# An antibody Fv against a Lactococcus DUF3892 protein

The target was a DUF3892 domain-containing protein from an unclassified Lactococcus, possibly just one domain of it: MAYQITGIHVSTDTLTHKEIITKVQLSDGTTESVEQVIRYLDSNYDYFYATKNGKQERLQAIHDSILETHLQTKNCNKQQDSMFELPRF

The starting binder was an antibody Fv: VH: QVQLQQSGAELVRPGTSVKVSCKASGYSFTKKTVEWIKQRPGQGLEWIGVIYPSYDKVNYNEKFRVKATLTADKSSSTAYMQLSSLTSDDSAVYFCARFPYDYWGQGTLVTVSA VL: DIVMTQAAPSVPVTPGESVSISCRSSKSFPPSEVRHTLFWFLQRPGQSPQVLIYRLSERASGVPDRFSGSGSGTAFTLRISRVEAEDVGVYYCMQDLTDISTFGSGTRLEIK

The predicted pose of the binder on its target:
Amino acid sequence: MAYQITGIHVSTDTLTHKEIITKVQLSDGTTESVEQVIRYLDSNYDYFYATKNGKQERLQAIHDSILETHLQTKNCNKQQDSMFELPRF
Amino acid sequence: QVQLQQSGAELVRPGTSVKVSCKASGYSFTKKTVEWIKQRPGQGLEWIGVIYPSYDKVNYNEKFRVKATLTADKSSSTAYMQLSSLTSDDSAVYFCARFPYDYWGQGTLVTVSA
Amino acid sequence: DIVMTQAAPSVPVTPGESVSISCRSSKSFPPSEVRHTLFWFLQRPGQSPQVLIYRLSERASGVPDRFSGSGSGTAFTLRISRVEAEDVGVYYCMQDLTDISTFGSGTRLEIK
Repeated sequence: MAYQITGIHVSTDTLTHKEIITKVQLSDGTTESVEQVIRYLDSNYDYFYATKNGKQERLQAIHDSILETHLQTKNCNKQQDSMFELPRF
Repeated sequence: QVQLQQSGAELVRPGTSVKVSCKASGYSFTKKTVEWIKQRPGQGLEWIGVIYPSYDKVNYNEKFRVKATLTADKSSSTAYMQLSSLTSDDSAVYFCARFPYDYWGQGTLVTVSA
Repeated sequence: DIVMTQAAPSVPVTPGESVSISCRSSKSFPPSEVRHTLFWFLQRPGQSPQVLIYRLSERASGVPDRFSGSGSGTAFTLRISRVEAEDVGVYYCMQDLTDISTFGSGTRLEIK
């Protein structure tokens, strides 16, 4: 089953001054913490979102980073992940 | 084939420590959490805590934060739970499981003999 | 601390009948937050627990459609239609809040 993300909740990392995603909102109006999304991604559940151009992008959990575990768009080859363009709540 | 194989039963004395192992096979160990659950004889289930093996993060039920220590060895795909300062209240079956609880270990009986 | 209460310690049932098992949480959550936290488990005699329902109402792989979960606020229900002999055991609810998980006290399903 694949879950559609329609919004993000962000905060600013005090060390790096970069935005980090802390929660997501799903198309059914429910919210999940990033940690909860990661637990489900690691159990072979899929999350996706629609870009401004209508393309669907899938998520992955990044565990092998020197940074903290986080969410990232699959096959992201841009400096900035388009997931951050989702509506904020 | 996913399997969580736990170490064998332990008979121990009060005031000592015991270490229970949970060896994972059939999946990528670092891609799943390991959850630990206590069940006293004839009693219900109590969640002890969770370990994220890829980065050694642990969350504990506050009731067990001093009692239990969760670790993982990625090279052997094995999670461990150490119980310290054992009392008779610690006599129970201890389970490991992976999120979302689709596979459980067989349980490890720990008996603390007064 | 969240307490999950299953008020009935046991429920008798005749095979072929339907039964409901109730679970209540000590804290109410907005509907947007609670749906993804609730699990139901079955522990058959002498066995490890097995997951039946997660995310409030989603059946685990291999679980028949005669098992269904529902609820909101503080009240949650597992319904078992057309109970079979292999359904005997202890049923637990659990609320997974990511940083802590709390099991209910358990409800034993017994064949009368």

The site centred on a target helix carrying E35, Q36, R39, Y40 and S43, flanked by strands and loops. Heavy-chain E35 and light-chain D96 both formed salt bridges with target R39, while heavy-chain F99 lay against R39 and Y40. The light chain's CDR-L1 loop reached target D28 through E32. Residues are numbered sequentially along each chain, not by an antibody convention.

Every structure and outcome here was computed, and no affinity was measured. Each design added mutations to the running best, initially the starting Fv.

## The central helix and its neighbouring strands

In silico, heavy-chain Y101D with light-chain S32T/T98L fell far below the running best in affinity. Heavy-chain Y101 had only grazed target R39, light-chain S32 had shared a backbone hydrogen bond with target T31, and light-chain T98 had rested on target E35. The variant had no reliable pose, so its contacts were unknown. Leucine may have suited that acidic neighbour poorly, or aspartate may have failed to replace a ring that supported CDR-H3.

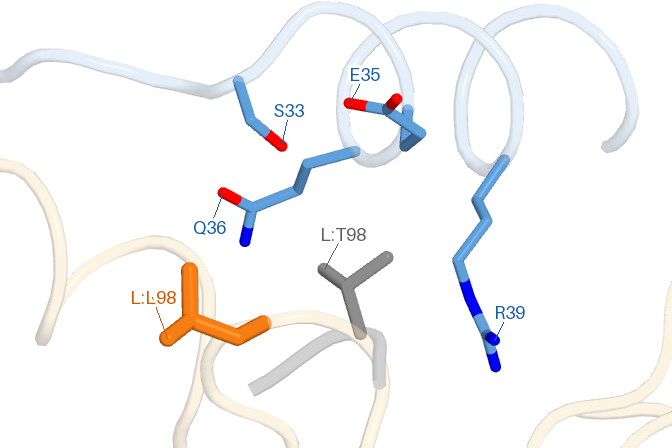
Light-chain T98L on the earlier pose near target E35 and Q36, with the old side chain gray, the new one orange and the target blue. Each close-up shows one of several predicted models, with close polar atoms joined by dashes; only those that persist from model to model count as bonds in the text.

Heavy-chain K32D/F99L with light-chain S32H gave a predicted loss of affinity, and the model could not place it with confidence. Heavy-chain K32 had touched target S43, and F99 had covered target R39 and Y40 while its backbone hydrogen-bonded to S43. Leucine lacks a flat face for such packing, and aspartate would bring negative charge near target D42. Either could have hurt, as could the light-chain histidine.

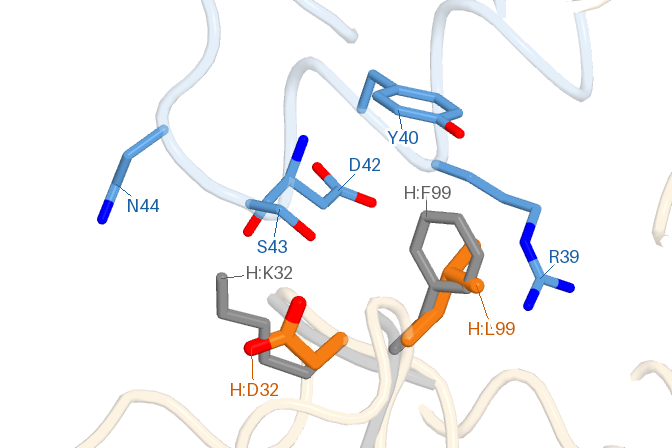
Heavy-chain F99L/K32D on the earlier pose, beside target R39, Y40, D42 and S43.

The light-chain R55F/E58W/D96E variant was predicted to be a weaker binder than the running best. R55 had hydrogen-bonded to target Y3 and paired with target E32, neither of which a phenylalanine side chain can do. E58 had been peripheral, while D96E kept the charge facing target R39 but lengthened its reach. With no trustworthy pose, these effects could not be separated.

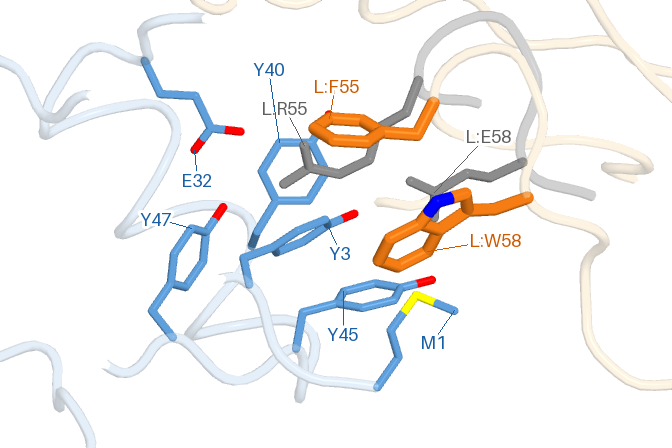
Light-chain R55F/E58W near target M1, Y3, E32 and Y40.

With heavy-chain K31V/F99Y and light-chain S32F, the Fv was expected to bind far worse. Heavy-chain K31 had merely brushed target D42. Tyrosine kept the ring at heavy-chain 99 but added a hydroxyl that might need room and a partner, while phenylalanine added bulk where light-chain S32 approached the target backbone. No clear pose emerged to test either idea.

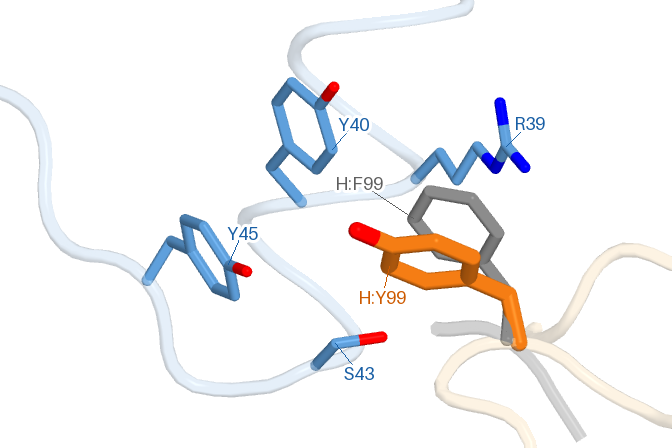
Heavy-chain F99Y among target R39, Y40, S43 and Y45.

Computed affinity also dropped sharply for heavy-chain Y52I/Y101Q with light-chain S32Y, again without a dependable pose. Both heavy-chain tyrosines had made only glancing contact with target R39, though their rings may have helped shape the loops. The new light-chain tyrosine could also have crowded the approach to target T31.

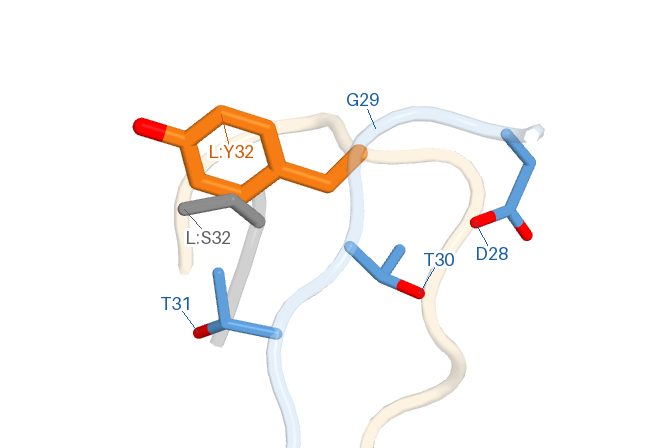
Light-chain S32Y on the earlier pose, next to target D28, T30 and T31.

Heavy-chain Y101F with light-chain S32T/T37S came out at about parity in predicted affinity. Heavy-chain F101 still skimmed target R39, but the pose shifted. Light-chain T32 had no steady contact, light-chain 37 drifted from target Q36 toward Y40, and light-chain R35 and H36 lost some of their hold. Perhaps in compensation, heavy-chain K31, T33 and Y52 gained packing on target H63, R39 and E35, respectively. S32T was thus tolerable here, making it a less likely culprit in the first design. The starting Fv remained the running best.

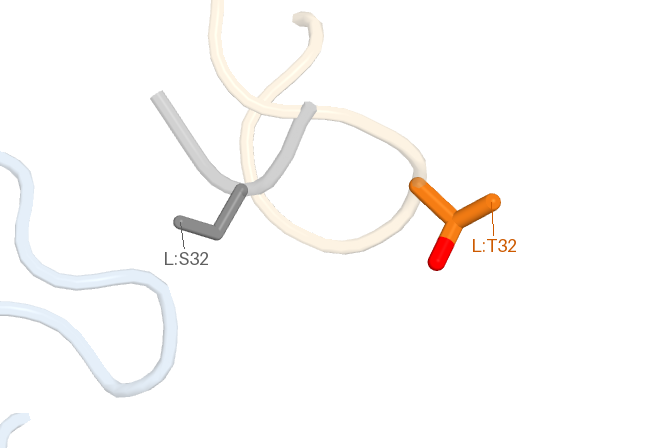
Light-chain S32T, with the old binder laid onto the new pose and no target residue near enough to draw.

## CDR-L1 and the heavy-chain loops

Heavy-chain P100Y/Y101F with light-chain R35Y was modelled as a much weaker binder, with no settled pose. Heavy-chain P100 had lacked a steady target contact, but proline can constrain a loop's shape. Light-chain R35 had formed a salt bridge with target D28 and packed against T30. Since Y101F had just been tolerated, suspicion fell mainly on the new tyrosines.

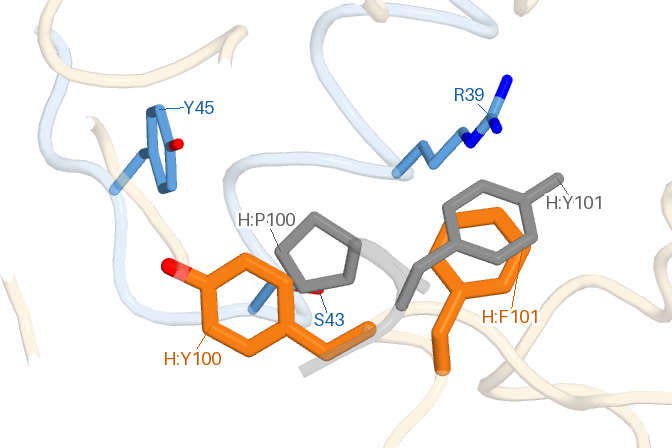
Heavy-chain P100Y/Y101F near target R39, S43 and Y45.

Making light-chain R35V/E58V/D96P was predicted to weaken binding, and left the pose uncertain. E58 had scarcely reached target M1 and Y3, but the other mutations removed the charges that paired with target D28 and R39. Proline may also have distorted CDR-L3.

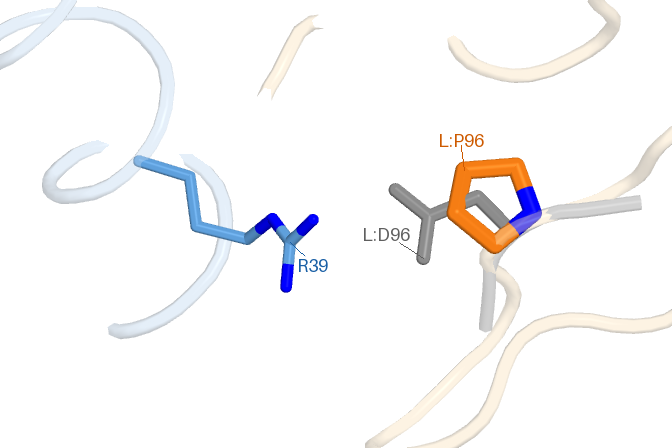
Light-chain D96P on the earlier pose, facing target R39.

In silico, heavy-chain Y55F with light-chain R35Q/H36M improved on the running best's affinity and took its place. The pose shifted, and heavy-chain 55 moved from target H63 to E35, I38 and T69. Light-chain Q35 gave up the D28 salt bridge and packed on target M1. Light-chain H36 had hydrogen-bonded to target T30 and E32, whereas M36 nestled among Y3, Y40 and Y47, its backbone bonding to Y45.

Flexible, nonpolar methionine plausibly suited that aromatic cluster, though no design isolated its contribution. Heavy-chain K31, T33 and Y52 also gained packing, while light-chain S32 lost its bond to target T31 and R55 its salt bridge to target E32. Those original polar contacts were evidently dispensable in this pose.

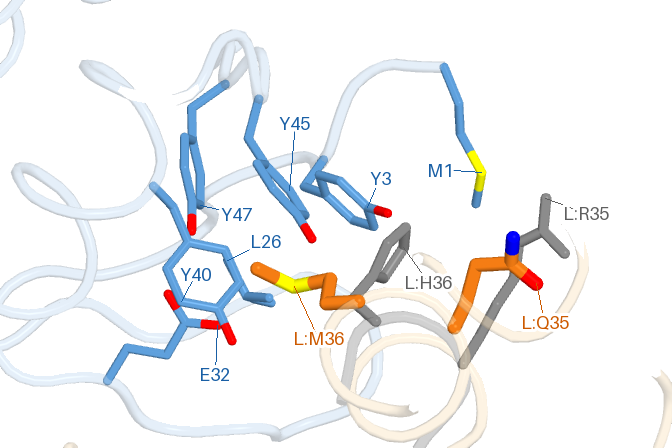
Light-chain H36M/R35Q near target M1, Y3, Y40, Y45 and Y47, with the old binder laid onto the new pose.

Heavy-chain K32R with light-chain T37G/T98E brought a predicted affinity gain and became the running best. Heavy-chain R32 kept lysine's hydrogen bond to the target D42 backbone and added packing on that residue, perhaps through its broader tip. Light-chain 37 and 98 still only grazed target Y40 and Q36, respectively, but light-chain M36 gained packing on target Y45. Glycine might have let CDR-L1 settle closer.

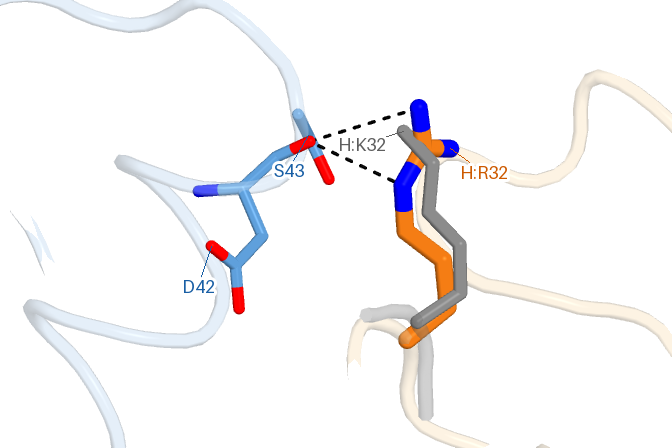
Heavy-chain K32R beside target D42 and S43.

## The rim of the site and CDR-L3

Built from that design, heavy-chain R32S/S54P with light-chain Q35R was a far weaker binder by prediction, and could not be positioned reliably. Serine probably lacked the reach of heavy-chain R32 toward target D42, and proline could have bent CDR-H2 where S54 touched target T69. Light-chain 35 regained its original arginine, but in the running best that position faced target M1 instead of acidic D28.

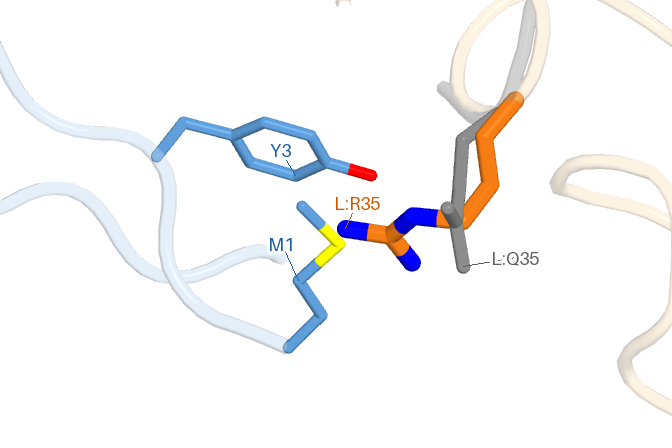
Light-chain Q35R on the earlier pose, near target M1 and Y3.

With heavy-chain F55L/K57R/P100Y, the Fv was again expected to bind far worse, and no convincing pose was found. Leucine replaced the ring spanning target E35, I38 and T69, and arginine changed the geometry available for K57's salt bridge to target E35. P100 had by then come to rest on target S43. Both designs containing P100Y fared badly, which suggested a need for proline without proving it.

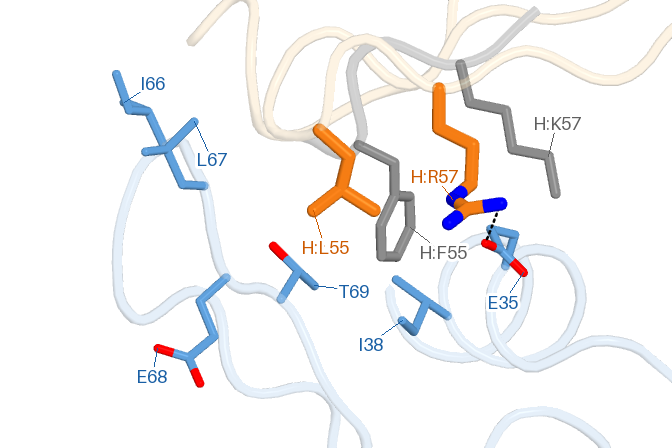
Heavy-chain F55L/K57R near target E35, I38 and T69.

Computed affinity rose with heavy-chain K31R/P53I and light-chain L97G, making this the running best. Heavy-chain R31 packed on target H63 as lysine had, I53 had no steady contact, and light-chain G97 only skimmed target Q36 and R39. The clearer changes lay elsewhere. Heavy-chain F99 reached target Y45, light-chain M36 reached L26, and light-chain E98 hydrogen-bonded to the S33 backbone, although light-chain D99 lost its packing on Q36. The mutations may have worked indirectly, by letting the loops adjust.

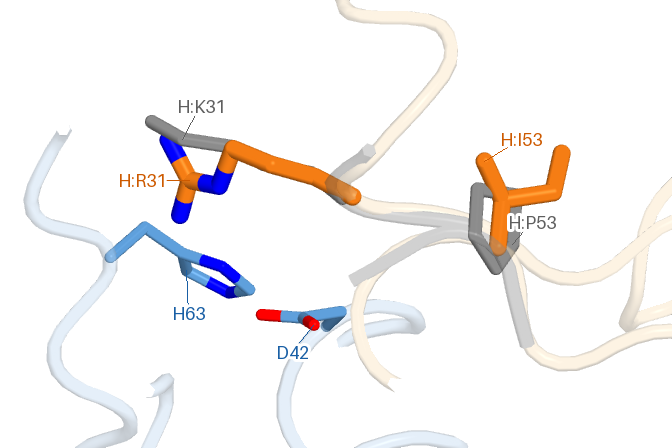
Heavy-chain K31R/P53I with target D42 and H63.

Heavy-chain R31S with light-chain D96Y/E98F produced a large predicted affinity loss and no credible pose. Light-chain D96 had paired with target R39 and hydrogen-bonded to Y40, while E98 had bonded to target S33 and packed against Q36. Aromatic rings were probably poor substitutes for carboxylates in this polar patch. Shortening heavy-chain R31 may also have cost the contact with target H63.

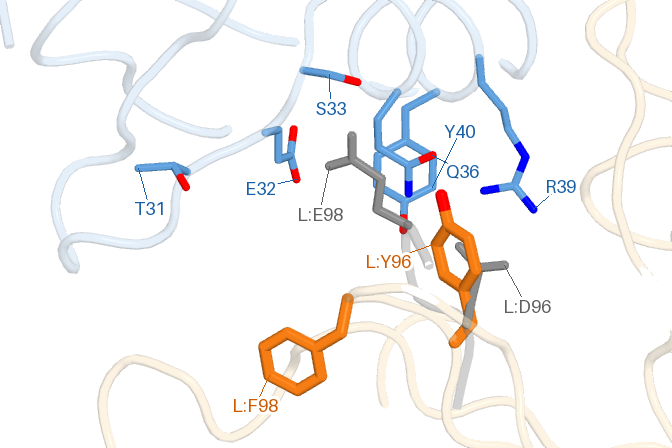
Light-chain E98F/D96Y on the earlier pose, facing target S33, Q36, R39 and Y40.

The heavy-chain R31K/R32K variant with light-chain Q35D was predicted to be neither stronger nor weaker, so the running best stood. The lysines kept the contact with target H63 and the bond to the D42 backbone, though the packing on D42 disappeared. Light-chain D35 lay against target M1 and Y3 just as glutamine had. Light-chain S32 gained a bond to target T30, and light-chain R55 traded its bond to N44 for bonds to M1 and Y3. The arginines therefore seemed to offer little over lysine in this setting.

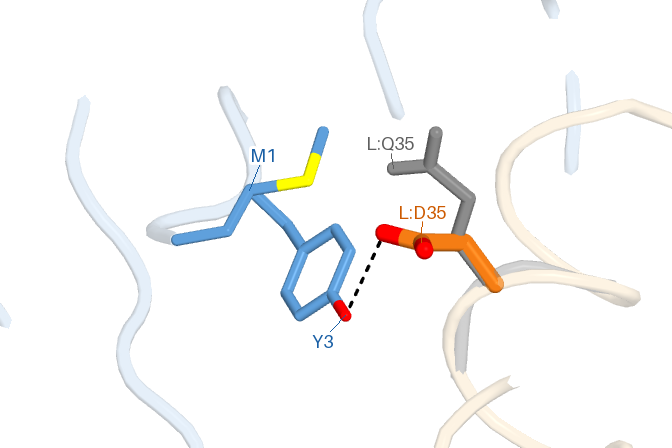
Light-chain Q35D beside target M1 and Y3.

## The whole interface

The best design overall carried heavy-chain K31R/K32R/P53I/Y55F and light-chain R35Q/H36M/T37G/L97G/T98E. It had a confidently modelled interface and was predicted to bind far better than the starting Fv.

Its sequence was: VH: QVQLQQSGAELVRPGTSVKVSCKASGYSFTRRTVEWIKQRPGQGLEWIGVIYISFDKVNYNEKFRVKATLTADKSSSTAYMQLSSLTSDDSAVYFCARFPYDYWGQGTLVTVSA VL: DIVMTQAAPSVPVTPGESVSISCRSSKSFPPSEVQMGLFWFLQRPGQSPQVLIYRLSERASGVPDRFSGSGSGTAFTLRISRVEAEDVGVYYCMQDGEDISTFGSGTRLEIK

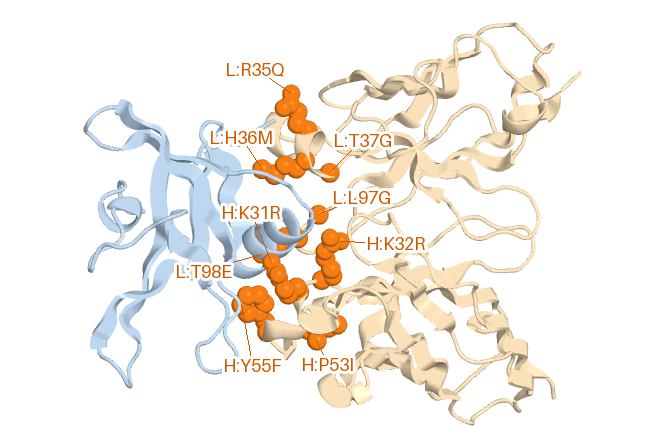
The final complex, with the target pale blue, the binder pale orange and the mutated side chains as orange spheres.

Because mutations always came in groups, the lessons for individual positions remain inferences. The predictions favored surrounding target R39 with acidic partners at heavy-chain E35 and light-chain D96, backed by packing from heavy-chain T33, Y52 and F99. They favored a flexible hydrophobic residue, methionine, at light-chain 36 for the target's tyrosine cluster, and phenylalanine at heavy-chain 55 against target I38 and T69. Heavy-chain K57 complemented target E35, and light-chain E98 supplied hydrogen bonds to target S33.

At the rim, the predictions accepted lysine or arginine at heavy-chain 31 and 32, and glutamine or aspartate at light-chain 35. They favored a small residue at light-chain 32 and glycines at light-chain 37 and 97. They weighed against designs that replaced heavy-chain F99, P100 or light-chain D96, shortened the basic CDR-H1 side chains, or put bulky hydrophobic groups into the polar contacts of CDR-L3.